Replacements in an antibody Fv against a plasmid stabilization system protein

The target was a plasmid stabilization system protein from Planctomycetota, possibly a single domain of it.

Target sequence: MRYRVLLSDELLAGVERHLDYLEQQSGGPGVAARWWEKAVEQVLSLDQMPNRCPLAPENDFEELTIRMLIVDRCLFLFTVDEKESVVRVLKMRHGSQSPRPL

Starting Fv, numbered sequentially along each chain: VH: EVQLQQSGAELVRAGSSVKMSCKASGYHFTFSLLNWVKQRPGQGLEWIGYIFPQRGSTKYNEKFKGKTTLTVDKSSSTAYMQLRSLTSEDSAVYFCAREVLKGEADYLGYWGQGTTLTVSS VL: DIQMTQTTSSLSASLGDRVTISCRASQDISGHLNWYQQKPDGTVSLLIYYTSNLASGVPSRFSGSGSGTDYSLTISNLEQEDIATYFCQQSRDDFWTFGGGTKLEIK

The two are predicted to dock like this:
């Protein structure tokens, strides 16, 4: 079963903030670009078997089942809509940050 | 199929500028770094630098930093390299190449056909 | 900068021969070594990445080996289509450098 993977505007904004952070910390685009390539590859892989990913702590705040995909130290939070065969990637956070309502 | 189609050969005068293009297809243009490589006649390959198309941010080999400007147009999936203050030393074939990350490996997986630049005095 | 040296700039061999092209780095590159082929028409393509992994579509007569500072590309059973220049390249750091190339010709 293949799913369509949809990315929210909030996710894209969070990714851009993380790319800014990585470029600033490393003094250039290389670290950020390589994280981005890995992140995109892994996020798009959610088109197959997205339920392999563990449940996220954010479930304590939501009525939807929230799962997390881990890329290095970042957590991509997503839902699986089985009726529409859609994975919605809602936001990301660093693993050291506290879970918050979506 | 990944393809990098580069613009045609250029003959330009010393002291002028030139802008060449590299049009990408068959992959998501913003997903990987795009590198540029110089080859003078009868000589080896020299890395110029790369651009991160998602952000437009660049890294240059120090030798090319004042000579070269890399840019992208995301809407047309096209990268550009501008060379300025041209001299005979700039006469070369210029390649664009897509960087690929696979596990810990990092390499230039896909190459354009090259653009030949000839600088006349 | 990490300097990459290919001491043999050109090489002649016969069809069916086994050919080895050497590449040396100025410091340990921990296997981050790629090989590229440039055909006589000027086109460049990846042959081998990370020392020994064949790129998609590359015939198994090509192989790569090495560690530390010393690396090699081997072509077994040389064929006419293998006429090309072969470049090594290190990707150990974020400043990429190439070897000078080894031009292969068939006698």

All structures and binding outcomes here are predictions drawn from modeled interfaces, not measurements.

The first trial was heavy Y50D, in CDR-H2. Tyr50 rested against target Pro29 and hydrogen-bonded to the backbone of Gly30. The replacement was predicted to be harmful, and the variant could not be placed reliably on the target. A short, charged aspartate probably could neither cover the proline ring nor reach that backbone.

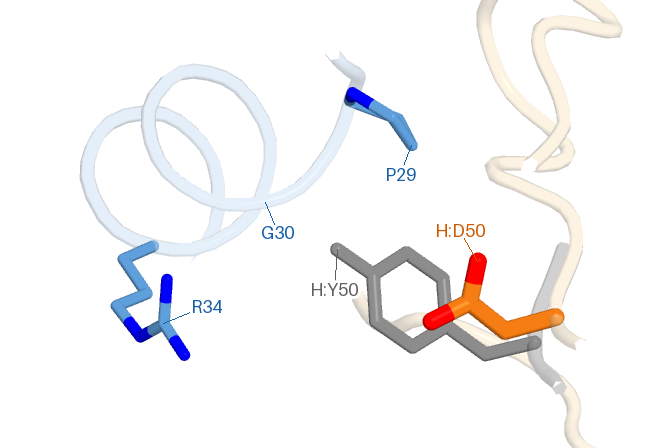
Heavy Y50D near target Pro29, Gly30 and Arg34, with the old side chain gray, the new one orange and target residues blue. Only one of the repeated predictions is pictured each time, with dashes for its possible hydrogen bonds; some don't hold up in repeat predictions, and the text doesn't count them.

Heavy S57R changed a CDR-H2 serine that hydrogen-bonded to target Glu23 and touched Pro29. It was predicted to be harmless but no better, and was not kept. Arginine formed a salt bridge with Glu23 and still met Pro29, while heavy Phe52 lost contact with target Leu19. The new charge pair may have merely offset what was given up.

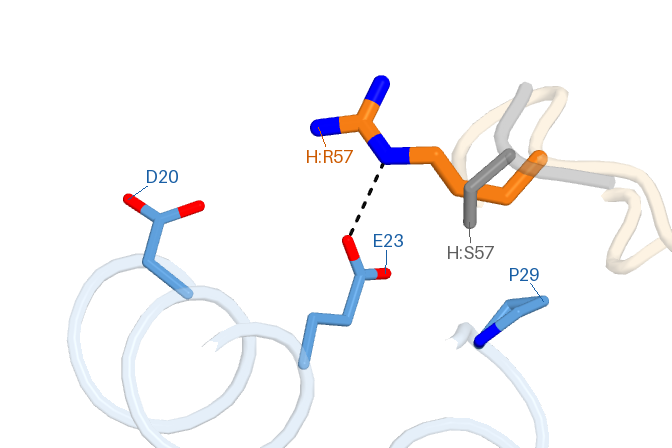
Heavy S57R with target Asp20, Glu23 and Pro29.

Heavy R55S replaced a CDR-H2 arginine that lay along target Leu19 and formed salt bridges with Glu16, Asp20 and Glu23, an acidic stripe on one helix. The prediction was that this was harmful. No dependable binding mode emerged, plausibly because serine had neither the charge nor the length to engage the stripe.

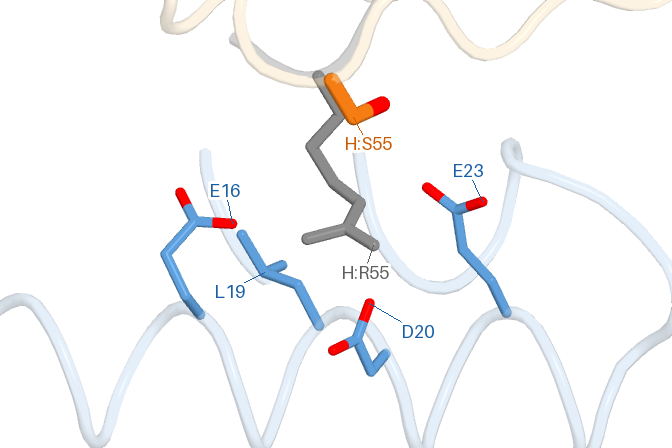
Heavy R55S, laid onto the earlier design's pose, with target Glu16, Leu19, Asp20 and Glu23.

Heavy R55H put histidine in place of the same salt-bridging arginine. It too was predicted to be harmful, and left the pose uncertain. Histidine is shorter and mostly uncharged at neutral pH, so it was probably a poor partner for the carboxylates.

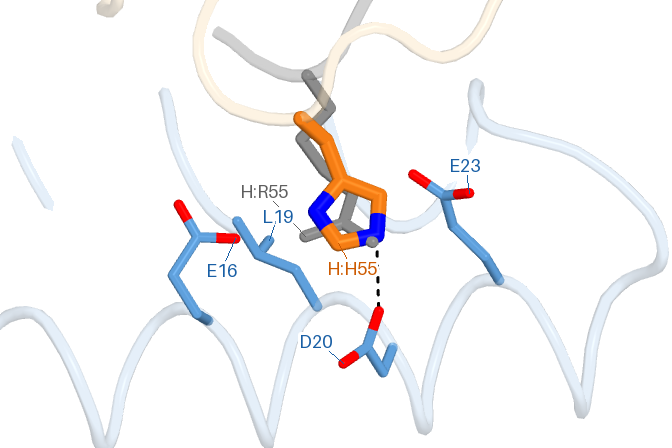
Heavy R55H with target Glu16, Leu19, Asp20 and Glu23.

Heavy R55F tried an aromatic ring where arginine had met target Leu19 and the acidic stripe. A harmful effect was predicted, again without a trustworthy pose. Phenylalanine could in principle pack against leucine, so the result suggested that hydrophobic bulk could not stand in for positive charge.

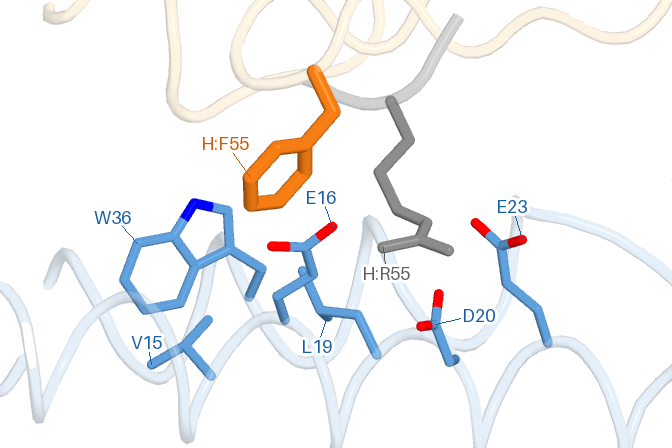
Heavy R55F with target Val15, Glu16, Leu19, Asp20, Glu23 and Trp36.

Heavy F31S shrank a CDR-H1 phenylalanine that lay against target Trp36, Val40 and Leu44. This was predicted to be very helpful, and the variant became the best design so far. Serine touched only Val40, but heavy His28 now reached target Leu44, and heavy Phe52 reached Pro29. Although a ring would seem to suit this hydrophobic patch, its bulk may have kept the neighboring residues from settling onto the target.

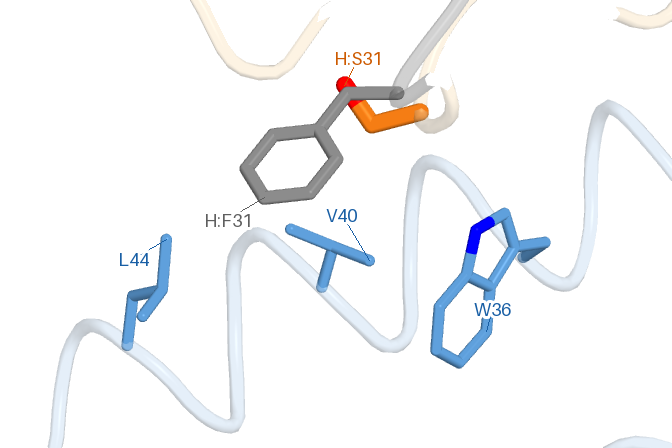
Heavy F31S with target Trp36, Val40 and Leu44.

Heavy Q54I, made on that background, changed a CDR-H2 glutamine that rested on target Trp36. It was predicted to be severely harmful, with no reliable pose. Branched, nonpolar isoleucine may have fitted badly beside target Glu16, to which the glutamine had hydrogen-bonded in the starting design.

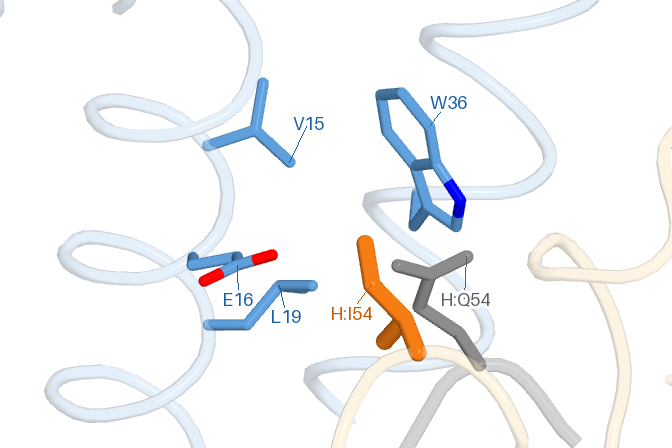
Heavy Q54I with target Val15, Glu16, Leu19 and Trp36.

The next trial combined heavy Q54K + D106P. Gln54 touched target Trp36, and Asp106, in CDR-H3, formed a salt bridge with target Arg34. Together the replacements were predicted to be helpful, and both entered the best design so far. Lys54 paired with Glu16 and lay against Leu19 and Trp36, while Pro106 only grazed Arg34. Heavy Glu104 gained a salt bridge with target Lys38, though it also came near the like-charged Asp72. Heavy Phe52 lost its contact with Leu19, and heavy Arg55 packed less against Asp20 but kept the salt bridge. Lysine's flexible stem and charged tip plausibly suited this mixed surface, and proline may have reshaped CDR-H3, but neither was tested alone.

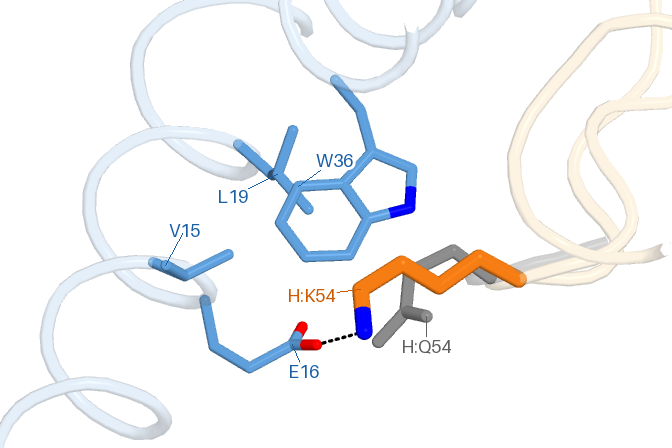
Heavy Q54K with target Val15, Glu16, Leu19 and Trp36.

Heavy S57T added a methyl group to the serine that hydrogen-bonded to target Glu23 and touched Pro29. Predicted to be harmless, it brought no gain and was set aside. Threonine kept both interactions and packed against Glu23 as well, which apparently mattered little.

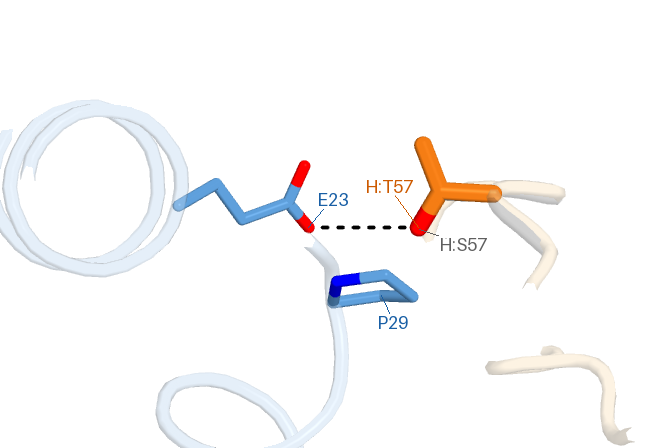
Heavy S57T with target Glu23 and Pro29.

Heavy R55G removed the side chain that bridged target Glu16, Asp20 and Glu23 and touched Leu19. This trial was predicted to be very harmful. Glycine made no lasting contact, and heavy Ser31 slipped off target Val40. As with serine, histidine and phenylalanine, the likely cause was the loss of a long, positive side chain, which Lys54 next door did not make up for.

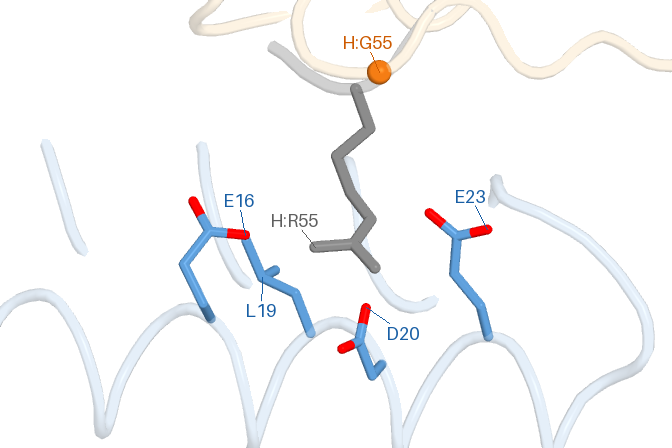
Heavy R55G with target Glu16, Leu19, Asp20 and Glu23.

Heavy H28I changed the CDR-H1 histidine that leaned on target Leu44. The replacement was predicted to be helpful and joined the best design so far. Isoleucine only brushed Val40 and Leu44, while heavy Phe52 regained target Leu19. A nonpolar residue may have suited the edge of this hydrophobic patch, but its own faint contacts did not explain the gain.

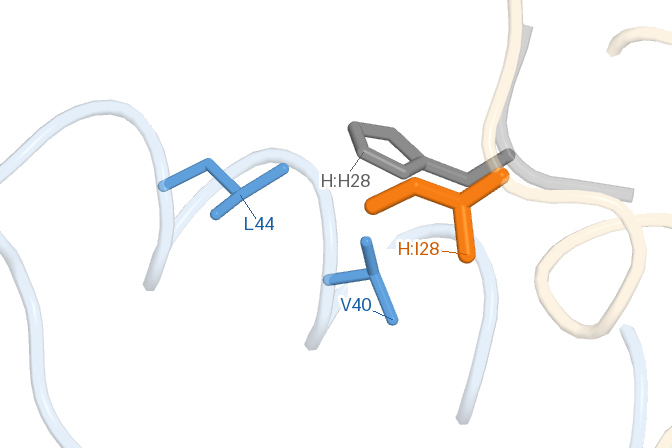
Heavy H28I with target Val40 and Leu44.

Light T51A altered a CDR-L2 threonine that had no persistent contact with the target. It was predicted to be harmless, with no benefit, and was not adopted. Alanine stayed clear of the target too, presumably leaving the interface as it was.

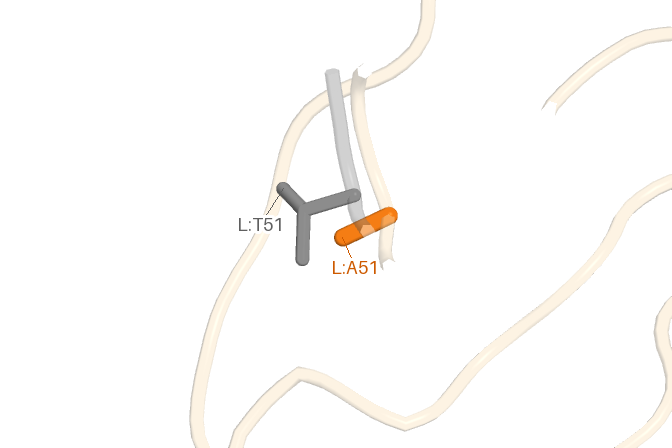
Light T51A, with no target residue near enough to draw.

Heavy F52Y added a hydroxyl to the CDR-H2 ring nestled among target Leu19, Pro29, Ala32, Ala33 and Trp36. Small as it was, the change was predicted to be severely harmful. Tyrosine kept only Pro29 and Ala33. Heavy Thr30 also lost its backbone hydrogen bond to Trp36, heavy Ser31 left Val40, and heavy Leu33 left Arg34. The snug, nonpolar site probably had no room for a hydroxyl, and the shifted ring may have pulled CDR-H1 out of position.

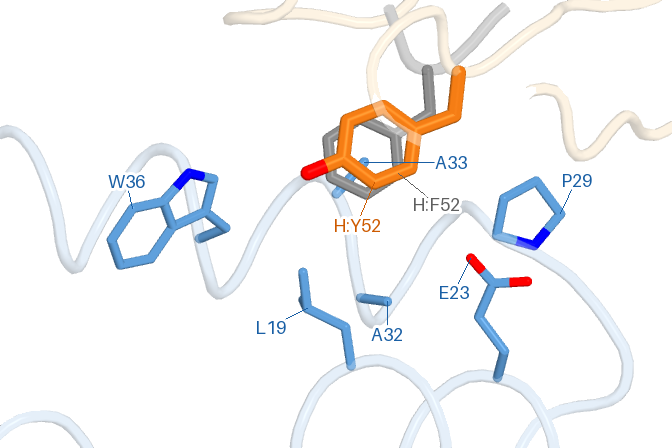
Heavy F52Y with target Leu19, Glu23, Pro29, Ala32, Ala33 and Trp36.

Heavy S32V + F52L changed that same ring along with a CDR-H1 serine that just grazed target Glu37. The pair was predicted to be harmful. Val32 packed against Glu37, but Leu52 held only Ala33. Heavy Leu33 lost target Arg34, and heavy Glu99 came close to the like-charged Glu37, although heavy Glu104 moved away from target Asp72. Leucine may have underfilled the site, but the effects of the two replacements could not be separated.

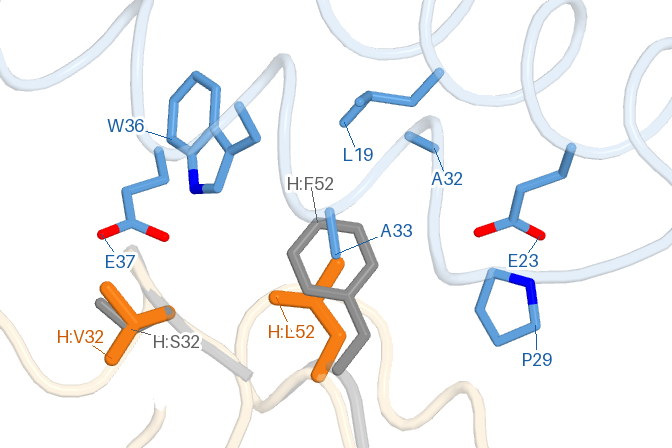
Heavy F52L and S32V with target Leu19, Pro29, Ala32, Ala33, Trp36 and Glu37.

Light N53S replaced a CDR-L2 asparagine that did not steadily touch the target. The prediction was a harmless change, and the best design so far stood. Serine found no partner either, consistent with this loop lying outside the interface.

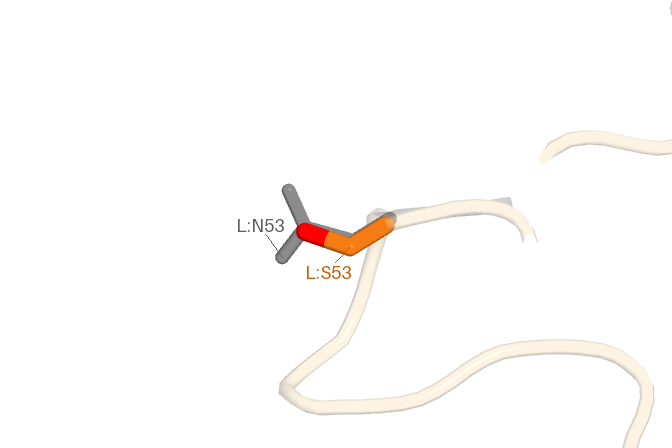
Light N53S, with no target residue close enough to show.

Heavy E104D shortened the CDR-H3 glutamate that paired with target Lys38 and sat near Asp72, a loop residue. It was predicted to be harmless and was not carried forward. Aspartate kept the salt bridge and avoided Asp72, and heavy Leu101 gained packing against target Glu37. Either acid seemed able to serve Lys38, and the nearby like charge had apparently cost little.

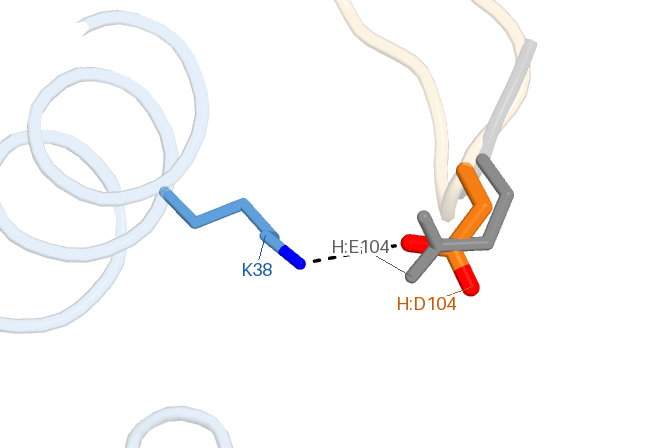
Heavy E104D with target Lys38.

Heavy T58S trimmed a CDR-H2 threonine in glancing contact with target Pro29. This was predicted to be harmless, without improving on the best design so far. Serine made the same faint contact, so the methyl group probably contributed little.

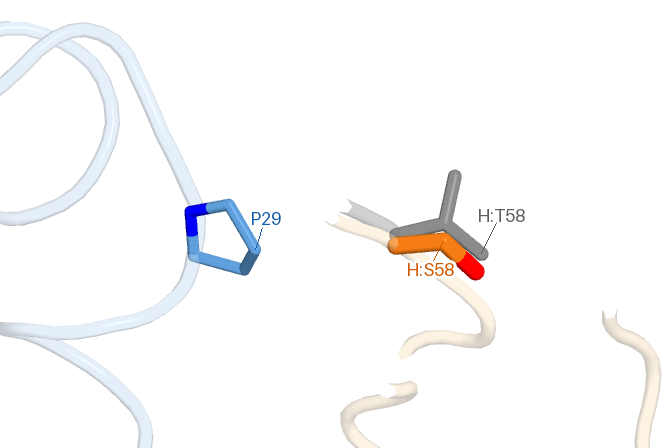
Heavy T58S with target Pro29.

Heavy S57P replaced the serine that hydrogen-bonded to target Glu23 and rested on Pro29. It was predicted to be harmless and was not kept. Proline retained the contact with Pro29 but not the hydrogen bond, and heavy Phe52 lost packing against target Leu19, Pro29 and Ala32. The contacts did not explain why those losses were tolerated.

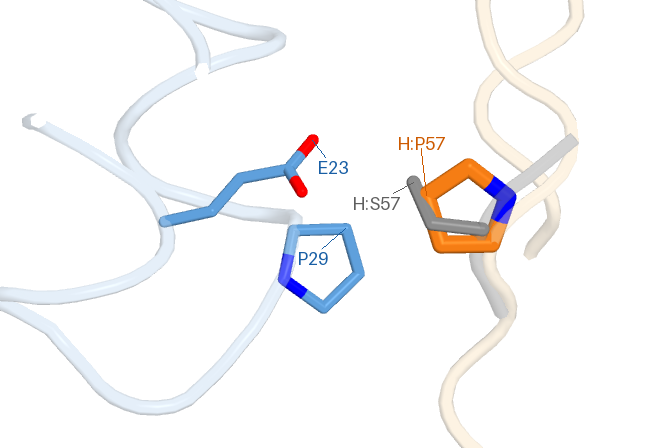
Heavy S57P with target Glu23 and Pro29.

The best design overall carried heavy H28I + F31S + Q54K + D106P, with the light chain unchanged. It had a confidently modeled interface and was predicted to bind far better than the starting design.

Final sequence: VH: EVQLQQSGAELVRAGSSVKMSCKASGYIFTSSLLNWVKQRPGQGLEWIGYIFPKRGSTKYNEKFKGKTTLTVDKSSSTAYMQLRSLTSEDSAVYFCAREVLKGEAPYLGYWGQGTTLTVSS VL: DIQMTQTTSSLSASLGDRVTISCRASQDISGHLNWYQQKPDGTVSLLIYYTSNLASGVPSRFSGSGSGTDYSLTISNLEQEDIATYFCQQSRDDFWTFGGGTKLEIK

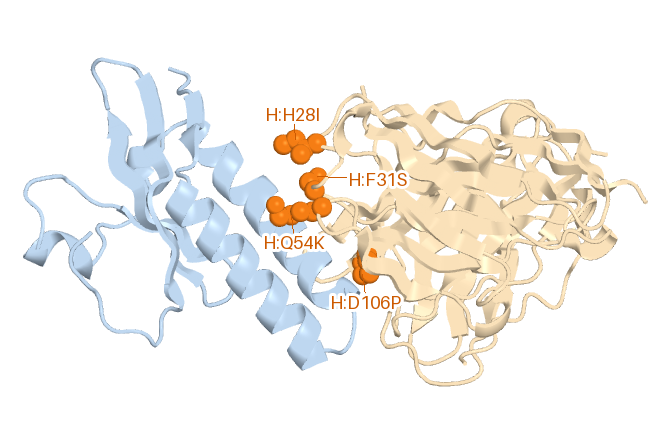
The final complex, with the target pale blue, the binder pale orange and side chains that differ from the start as orange spheres.

The predictions favored a binder that gripped the target's helices mainly through CDR-H2. They called for arginine at heavy 55 against Glu16, Asp20 and Glu23, phenylalanine at heavy 52 in the nonpolar site between Leu19, Pro29, Ala32, Ala33 and Trp36, and tyrosine at heavy 50 over Pro29 and Gly30. Lysine at heavy 54 fitted beside Glu16, though it was assessed only together with proline at heavy 106. Near target Val40 and Leu44, small serine was preferred at heavy 31 and nonpolar isoleucine at heavy 28. Heavy 104 accepted either acid opposite target Lys38. Heavy Glu99 and light Asp94 paired with target Arg34, and the backbones of heavy Thr30 and Leu101 hydrogen-bonded to Trp36 and Glu37, but these were never varied.

The choices to avoid, by the same predictions, were an uncharged residue at heavy 55, tyrosine and possibly leucine at heavy 52, aspartate at heavy 50, isoleucine at heavy 54 and a bulky ring at heavy 31. Heavy 57 and 58 and light 51 and 53 tolerated the replacements tried but offered no gain.